User: The target is Rpo11, a subunit of DNA-directed RNA polymerase from Thermoproteaceae.

Target sequence: MLNLEILRLDDKHLEVKLKGESYTLFSPLVEYLSNDPDVEYVQFDVDHPLQENVYFKLKVRRGTPLEAVQRAVNTILADLEELEKGLLQ

Starting minibinder, 74 residues: MRSIIRKILELFNRFAEGDMSLEEVVSEIENLIDDNDDDDDDEDDLIKVLITIFLNQYGGGEAASIIERILRRL

Co-folded model of the target and the binder:
Amino acid sequence: MLNLEILRLDDKHLEVKLKGESYTLFSPLVEYLSNDPDVEYVQFDVDHPLQENVYFKLKVRRGTPLEAVQRAVNTILADLEELEKGLLQ
Amino acid sequence: MRSIIRKILELFNRFAEGDMSLEEVVSEIENLIDDNDDDDDDEDDLIKVLITIFLNQYGGGEAASIIERILRRL
């Protein structure tokens, strides 16, 4: 239940605290968000001493944080789909 | 595969296009979770983030209770 806490959410900011070791998909998410022209910054920090808390920070210059996250995930899925098509041909 | 995440994103797209109401999106997410076998903790964490952000943005005053109901099913 306490795996996820919204620390900040407004029109341009999203800051999330996560507890858990299952954050493998955040690395590609951060990579795609950092390349998004509508994203001002994205940051992914792990609380080192305990390594139990993950902080995900995102600020957009246009649109909303959710829209930026959705575009990044859609791009990841589209890239995977494109790779699958190449393997089949 | 990441099929449940893909389906959730499609629901968000339909909501954004006006093809689905918030209530329809929530109902479909609950159905997807009920029909899905647990296959990856990493996938569950990303699903939790997507659902929580979406509902905090669009769910109004009922967002917290809806989020908790959905996440309990995971």

What is the site like?

Model: It is a largely hydrophobic surface of helices and strands, with polar residues such as the target's Glu21, Ser22 and Glu81 alongside. All structures and binding effects here are computed predictions, not measurements.

User: Binder Asp45, in helix 3, rests against target Ser22. Is the D45A candidate predicted to be a weaker or stronger partner?

Model: Stronger, it appears. Ala45 only grazes target Ser22 and Phe26, while binder Lys48 gains a salt bridge to target Glu21. Removing a carboxylate near an aromatic ring and another acid probably helps. This becomes the parent sequence, the best so far and the basis for comparison.

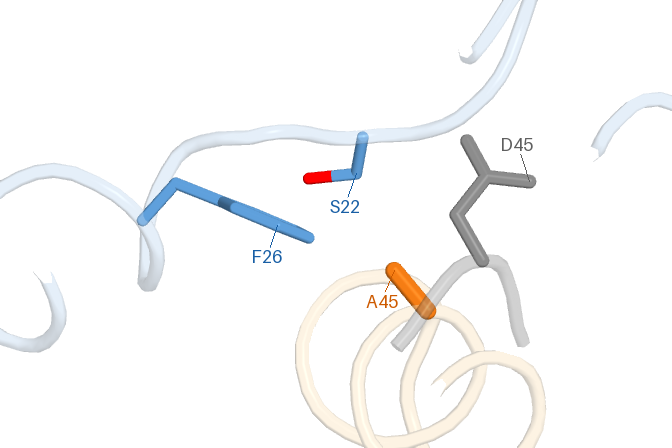
D45A near target Ser22 and Phe26, with the old side chain gray, the new one orange and target residues blue. Dashes in these pictures mark polar contacts in a single prediction; a bond that most other predictions lack is treated as absent in the text.

User: Binder Ile5, in helix 1, touches target Leu77. Does I5L push the modelled affinity up or down?

Model: Up, and it is kept. Leu5 reaches both Val73 and Leu77 of the target. Binder Leu50 now meets target Val69, and target Phe26 trades binder Val49 for Ala45 and Leu46. Leucine's different branching may let both helices settle better.

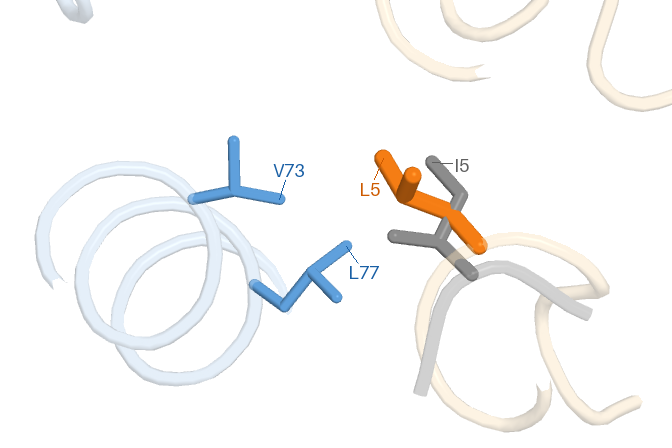
I5L beside target Val73 and Leu77.

User: Binder loop residue Asp41 brushes target Ser22, and Val49 in helix 3 contacts target Leu4. Classify D41P+V49L as affinity-enhancing, affinity-reducing or neutral.

Model: Affinity-enhancing in the prediction, so both substitutions carry forward. Pro41 stays marginal, whereas Leu49 spans target Leu4, Val16 and Phe26. The longer side chain plausibly fills a hydrophobic hollow, though its effect cannot be separated from the proline's.

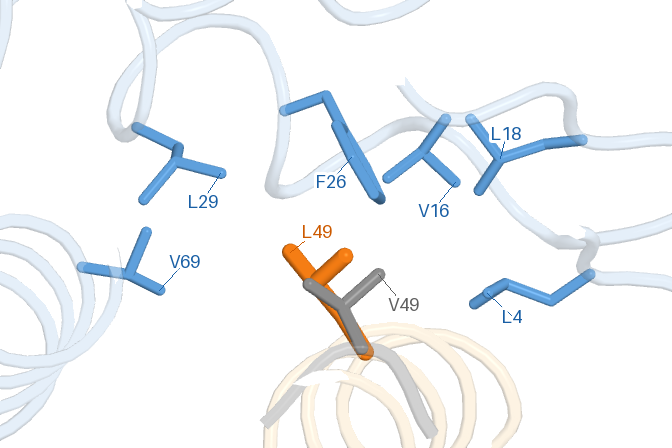
V49L among target Leu4, Val16, Leu18 and Phe26.

User: Binder loop residue Asp42 hydrogen-bonds to target Ser22 and Thr24 and lies against Thr24 and Leu25. Does D42E lose affinity?

Model: No, predicted affinity is preserved. Glu42 keeps those contacts except the Ser22 bond, so the extra length seems to offer nothing. The parent sequence stands.

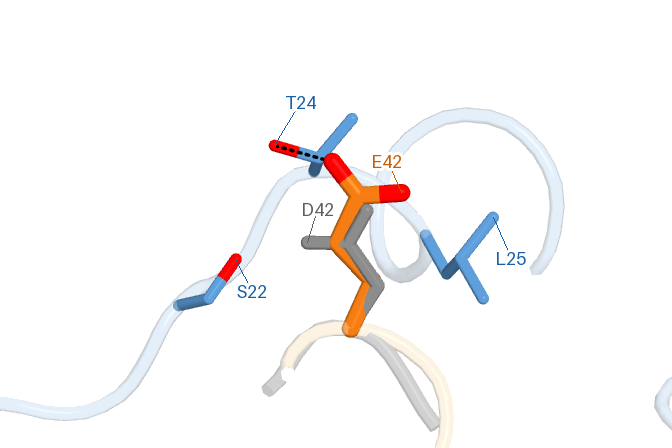
D42E beside target Ser22, Thr24 and Leu25.

User: D42Y+F54R changes that same aspartate and binder Phe54, which sits in helix 3 against target Leu66. Is this a weaker or stronger partner?

Model: Far weaker, the prediction suggests, and it is dropped. No reliable bound arrangement emerges, so new contacts are unknown. Tyrosine may crowd the loop, or arginine may put a charge against leucine, but neither is isolated.

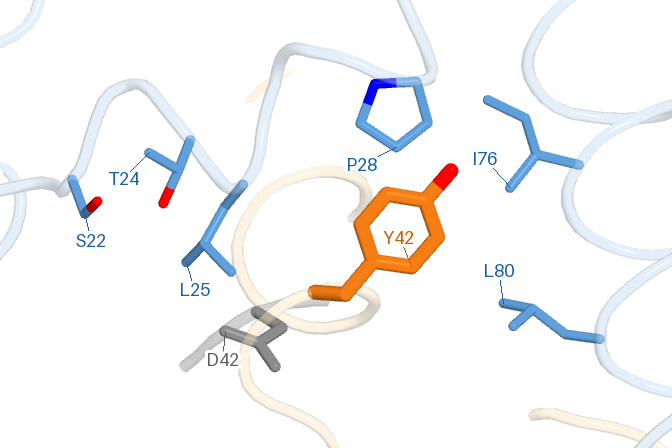
D42Y with target Ser22, Thr24, Leu25 and Pro28.

User: At the same two positions, does D42P+F54Y push the computed affinity up or down?

Model: Down, by a lot, so neither is kept. Pro42 makes no hydrogen bonds to target Ser22 or Thr24, Tyr54 still meets target Leu66, and binder Leu71 loses target Leu2. Proline may distort the loop, or the added hydroxyl may be costly to bury.

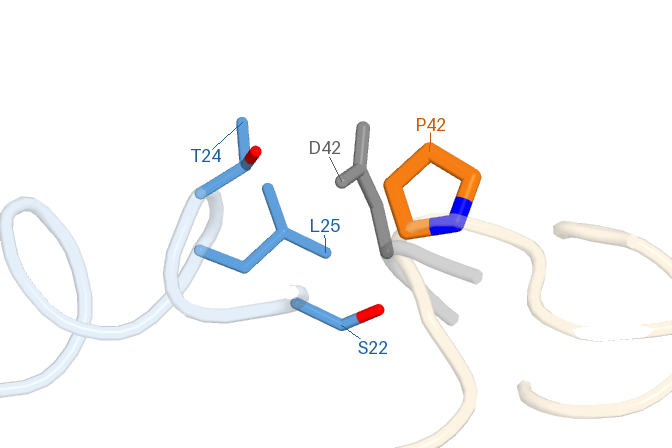
D42P near target Ser22, Thr24 and Leu25.

User: Binder Arg6, in helix 1, lies on target Leu77 and forms a salt bridge with Glu81. Binder Leu46, in helix 3, contacts target Leu25 and Phe26. How would you classify R6K+L46R?

Model: Strongly affinity-reducing, as modelled, and it is discarded. The binder can no longer be placed with confidence. Lysine conserves the charge at position 6, so burying Arg46 among hydrophobic residues is the likelier cause, though both could contribute.

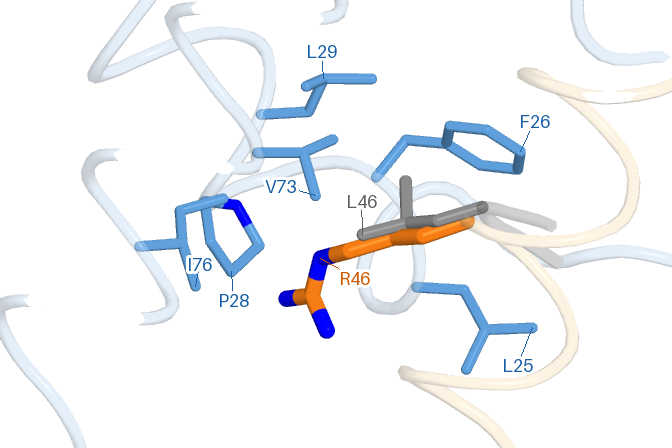
L46R among target Leu25, Phe26, Leu29 and Val73.

User: Binder Ser3, in the opening loop, has no stable target contact, while Thr52 in helix 3 touches target Leu4 and Ile6. Does S3R+T52S lose affinity?

Model: No, it is predicted to gain affinity, and both join the parent sequence. Arg3 finds no steady partner here and Ser52 keeps only target Ile6, but binder Ile53 adds target Leu9 and Val69. A smaller residue at 52 might let the helix sit closer, though the contacts do not settle which substitution helps.

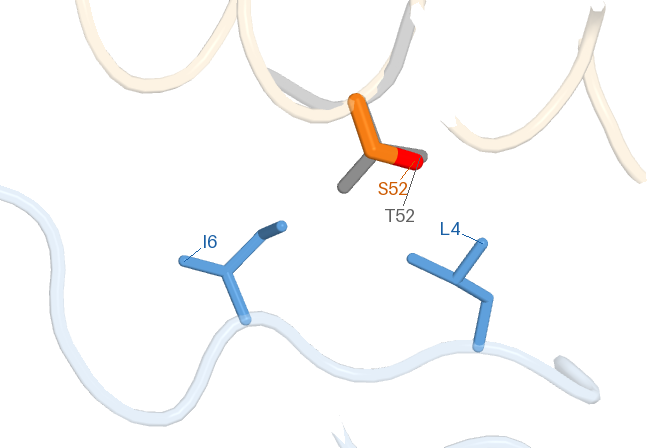
T52S beside target Leu4 and Ile6.

User: Binder Lys48 pairs with target Glu21, and Leu55, also in helix 3, has no lasting target contact. Is K48Q+L55F expected to be a weaker or stronger partner?

Model: Apparently neither, so it is not adopted. Gln48 meets target Met1 and Leu2, hydrogen-bonding to the latter's backbone, while Phe55 stays unengaged. Binder Gln57 gains target Leu66, but binder Phe12, Leu46 and Leu49 lose some packing. The gains and losses may cancel.

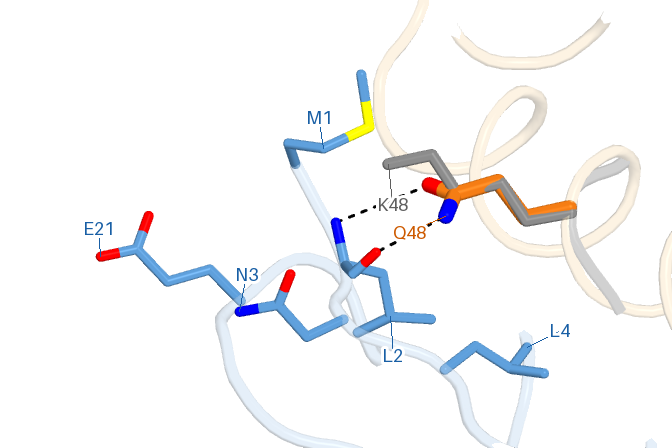
K48Q with target Met1, Leu2 and Glu21.

User: D42M replaces the binder aspartate that bonds to target Ser22 and Thr24. Does predicted affinity go up or down?

Model: Neither direction, it seems, and Asp42 stays. Met42 skims target Leu25, Pro28, Ile76 and Leu80. Binder Ala45 gains packing, Leu46 loses some, and the Lys48 salt bridge disappears. The aspartate's hydrogen bonds thus look dispensable, and their loss alone is unlikely to explain the tyrosine and proline candidates.

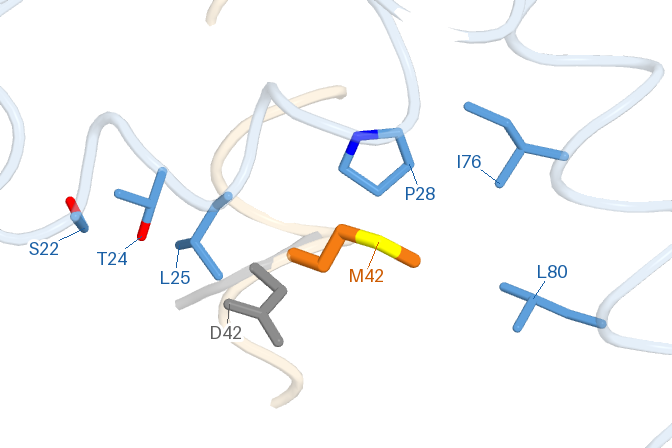
D42M near target Leu25, Pro28, Ile76 and Leu80.

User: Binder Phe12, in helix 1, covers target Leu66 and Gln70, and binder Lys48 has its bridge to target Glu21. Is F12M+K48H affinity-enhancing, affinity-reducing or neutral?

Model: Neutral, by prediction, leaving the parent sequence unchanged. Met12 hardly reaches target Gln70, His48 moves to target Leu2 and Leu4, and binder Leu46 loses target Phe26. New packing at 48 may offset the losses.

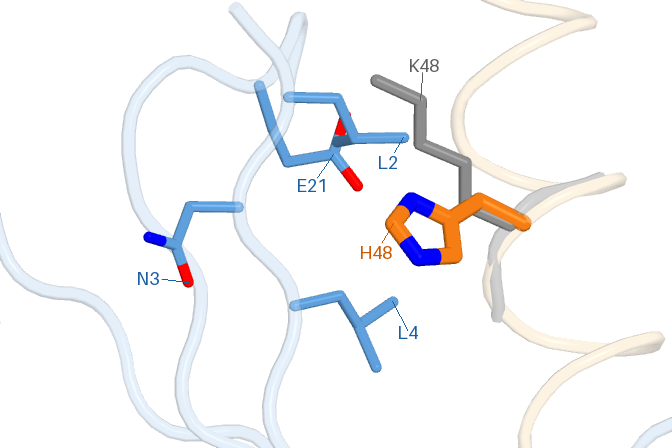
K48H with target Leu2, Leu4 and Glu21.

User: Binder Leu46 sits against target Leu25 and Phe26, and Glu68 in helix 4 just brushes target Leu2. Does L46D+E68K lose affinity?

Model: Yes, much of the predicted affinity is lost, with no dependable complex, and it is set aside. Both candidates with a charge at 46 fare badly, whichever the sign. That suggests a need for a nonpolar side chain, although each carries another substitution.

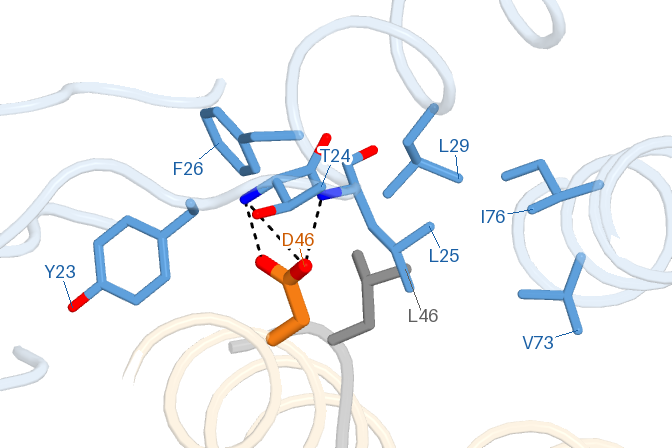
L46D among target Leu25, Phe26, Leu29 and Ile76.

User: Binder Ala16, in helix 1, makes no consistent target contact. Is A16Q modelled as a weaker or stronger partner?

Model: Apparently neither, so alanine remains. Gln16 hydrogen-bonds to target Gln70, while binder Phe12 loses target Leu66. A peripheral hydrogen bond competes with water and may bring little net benefit.

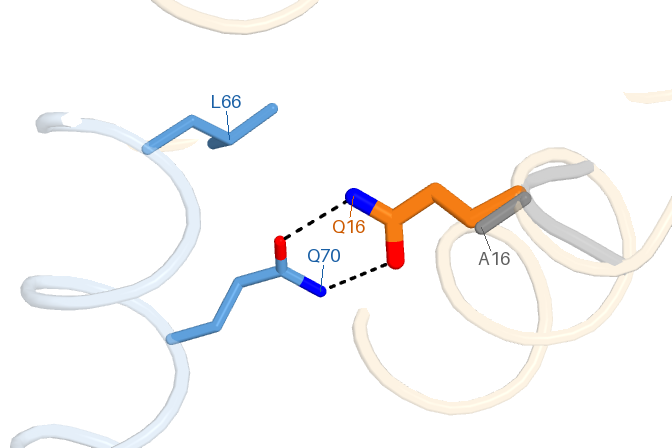
A16Q beside target Leu66 and Gln70.

User: Binder Arg2, in the opening loop, has no steady partner, and Leu49 contacts target Leu4, Val16 and Phe26. Which way does R2G+L49E push the expected affinity?

Model: Sharply down, and it is not kept. No trustworthy binding geometry is found. The probable cost is stripping water from a carboxylate in a hydrophobic hollow, though Gly2 may contribute.

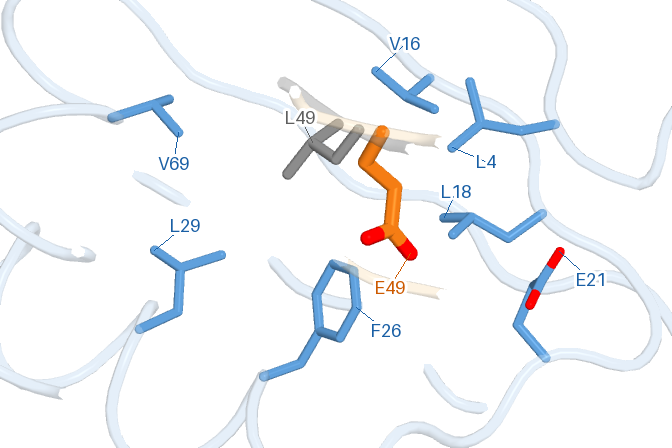
L49E overlaid on the parent sequence's pose, with target Leu4, Val16 and Phe26.

User: How would you classify L49G, which changes only that leucine?

Model: Strongly affinity-reducing in the prediction, again without a credible complex, so Leu49 stays. This time position 49 alone is responsible. Glycine presumably empties the hollow and may also loosen helix 3.

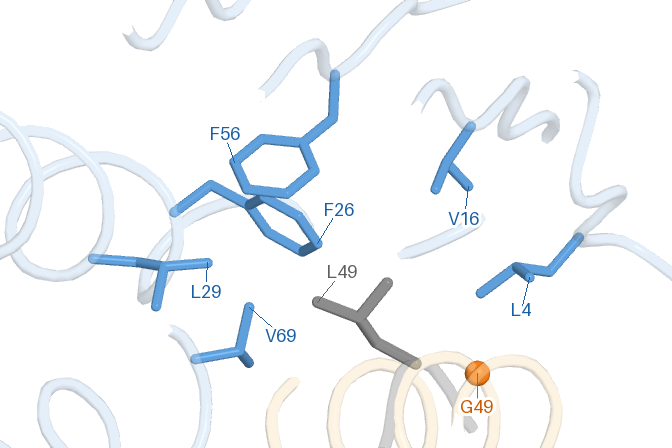
L49G overlaid on the parent sequence's pose, with target Leu4, Val16, Phe26 and Phe56.

User: R2Q+K48I replaces the binder's unengaged Arg2 and the lysine paired with target Glu21. Does it lose affinity?

Model: No, it gains computed affinity and becomes the parent sequence. Gln2 remains unengaged, while Ile48 lies on target Leu2 and Leu4. Binder Arg3 reaches target Leu77, Arg6 hydrogen-bonds to target Asn74 and Ala45 meets target Phe26, though Asp42 lets go of target Thr24. Nonpolar packing at 48 may outweigh the salt bridge, but neither substitution is tested alone.

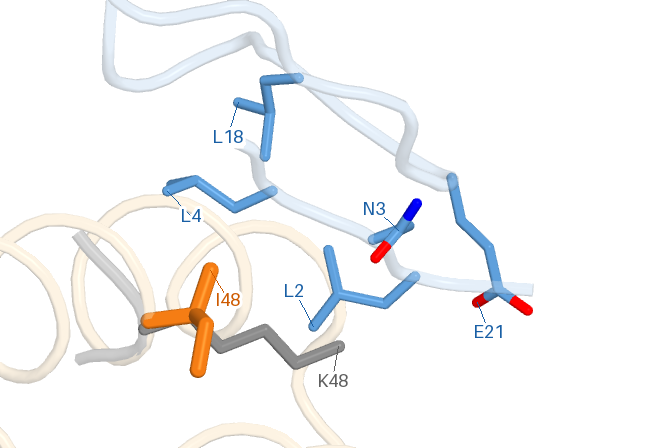
K48I with target Leu2, Leu4 and Glu21.

User: Binder Arg6 now engages target Asn74, Leu77 and Glu81, and Ile48 covers target Leu2 and Leu4. Is R6Y+I48M a weaker or stronger partner?

Model: Weaker, it appears from the prediction, so it is dropped. Tyr6 still rests on target Leu77 and hydrogen-bonds to Glu81 and the backbone of Leu77 and Ala78, but the salt bridge and Asn74 bond are gone. Met48 keeps the same partners, while binder Ala45, Leu49 and Ser52 lose some packing. The missing charge pair or methionine's flexibility could be responsible.

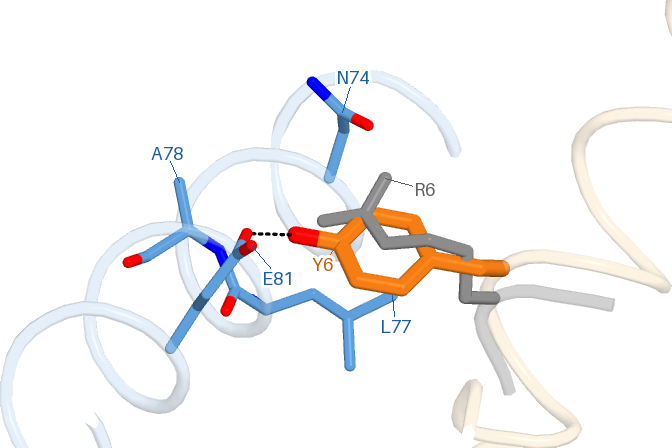
R6Y beside target Asn74, Leu77, Ala78 and Glu81.

User: Binder Asp44, in helix 3, grazes target Leu2, and the binder's terminal Leu74 rests against it. Does D44E+L74V push the modelled affinity up or down?

Model: Down, and the parent sequence stands. Neither new residue holds a target contact. Binder Asp42 regains target Thr24, but binder Arg3, Ala45 and Leu49 lose packing. Valine may be too short to reach target Leu2, though Glu44 could share the blame.

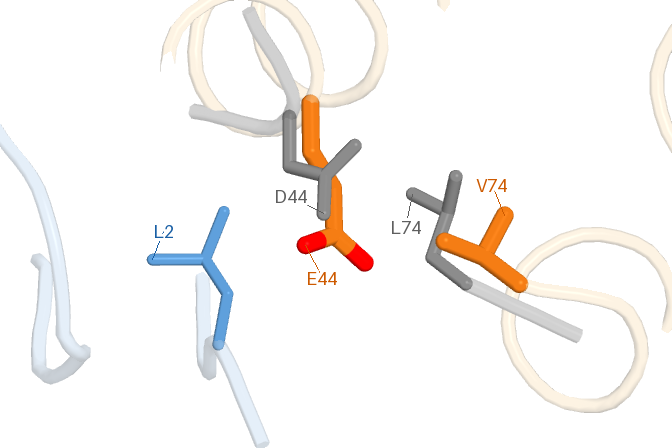
D44E+L74V near target Leu2.

User: Which design is best overall?

Model: The one carrying R2Q+S3R+I5L+D41P+D45A+K48I+V49L+T52S. It is predicted to bind far better than the start, with a confidently modelled interface.

Its sequence: MQRILRKILELFNRFAEGDMSLEEVVSEIENLIDDNDDDDPDEDALIILLISIFLNQYGGGEAASIIERILRRL

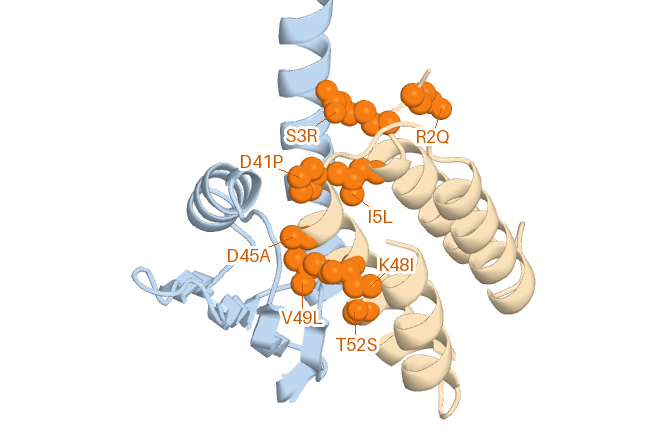
The whole final complex, with the target pale blue, the binder pale orange and side chains that differ from the start as orange spheres.

User: What does this target want from a binder?

Model: The predictions favor a hydrophobic face on binder helix 3. Leu49 has the clearest support, fitting against target Leu4, Val16, Phe26 and Phe56. Binder Leu46 covers target Leu25 and Phe26, Leu50 meets target Val69 and Val73, and Ile53 and Phe54 share target Leu66. Around these, the favored designs have small residues at 45 and 52, with Ile48 and terminal Leu74 reaching target Leu2.

On helix 1, they favor leucines at 5 and 9 against target Val73, flanked by arginines. In the best design, binder Arg6 pairs with target Glu81, and Arg3 in the preceding loop with target Glu84.

They disfavor glycine at 49 and, on the evidence of paired substitutions, charge at 46, 49 or 54. Position 42 accepts aspartate, glutamate or methionine, while tyrosine and proline there remain suspect, as does tyrosine at 54. Added peripheral hydrogen bonds bring no clear predicted gain, so preserving the nonpolar core comes first.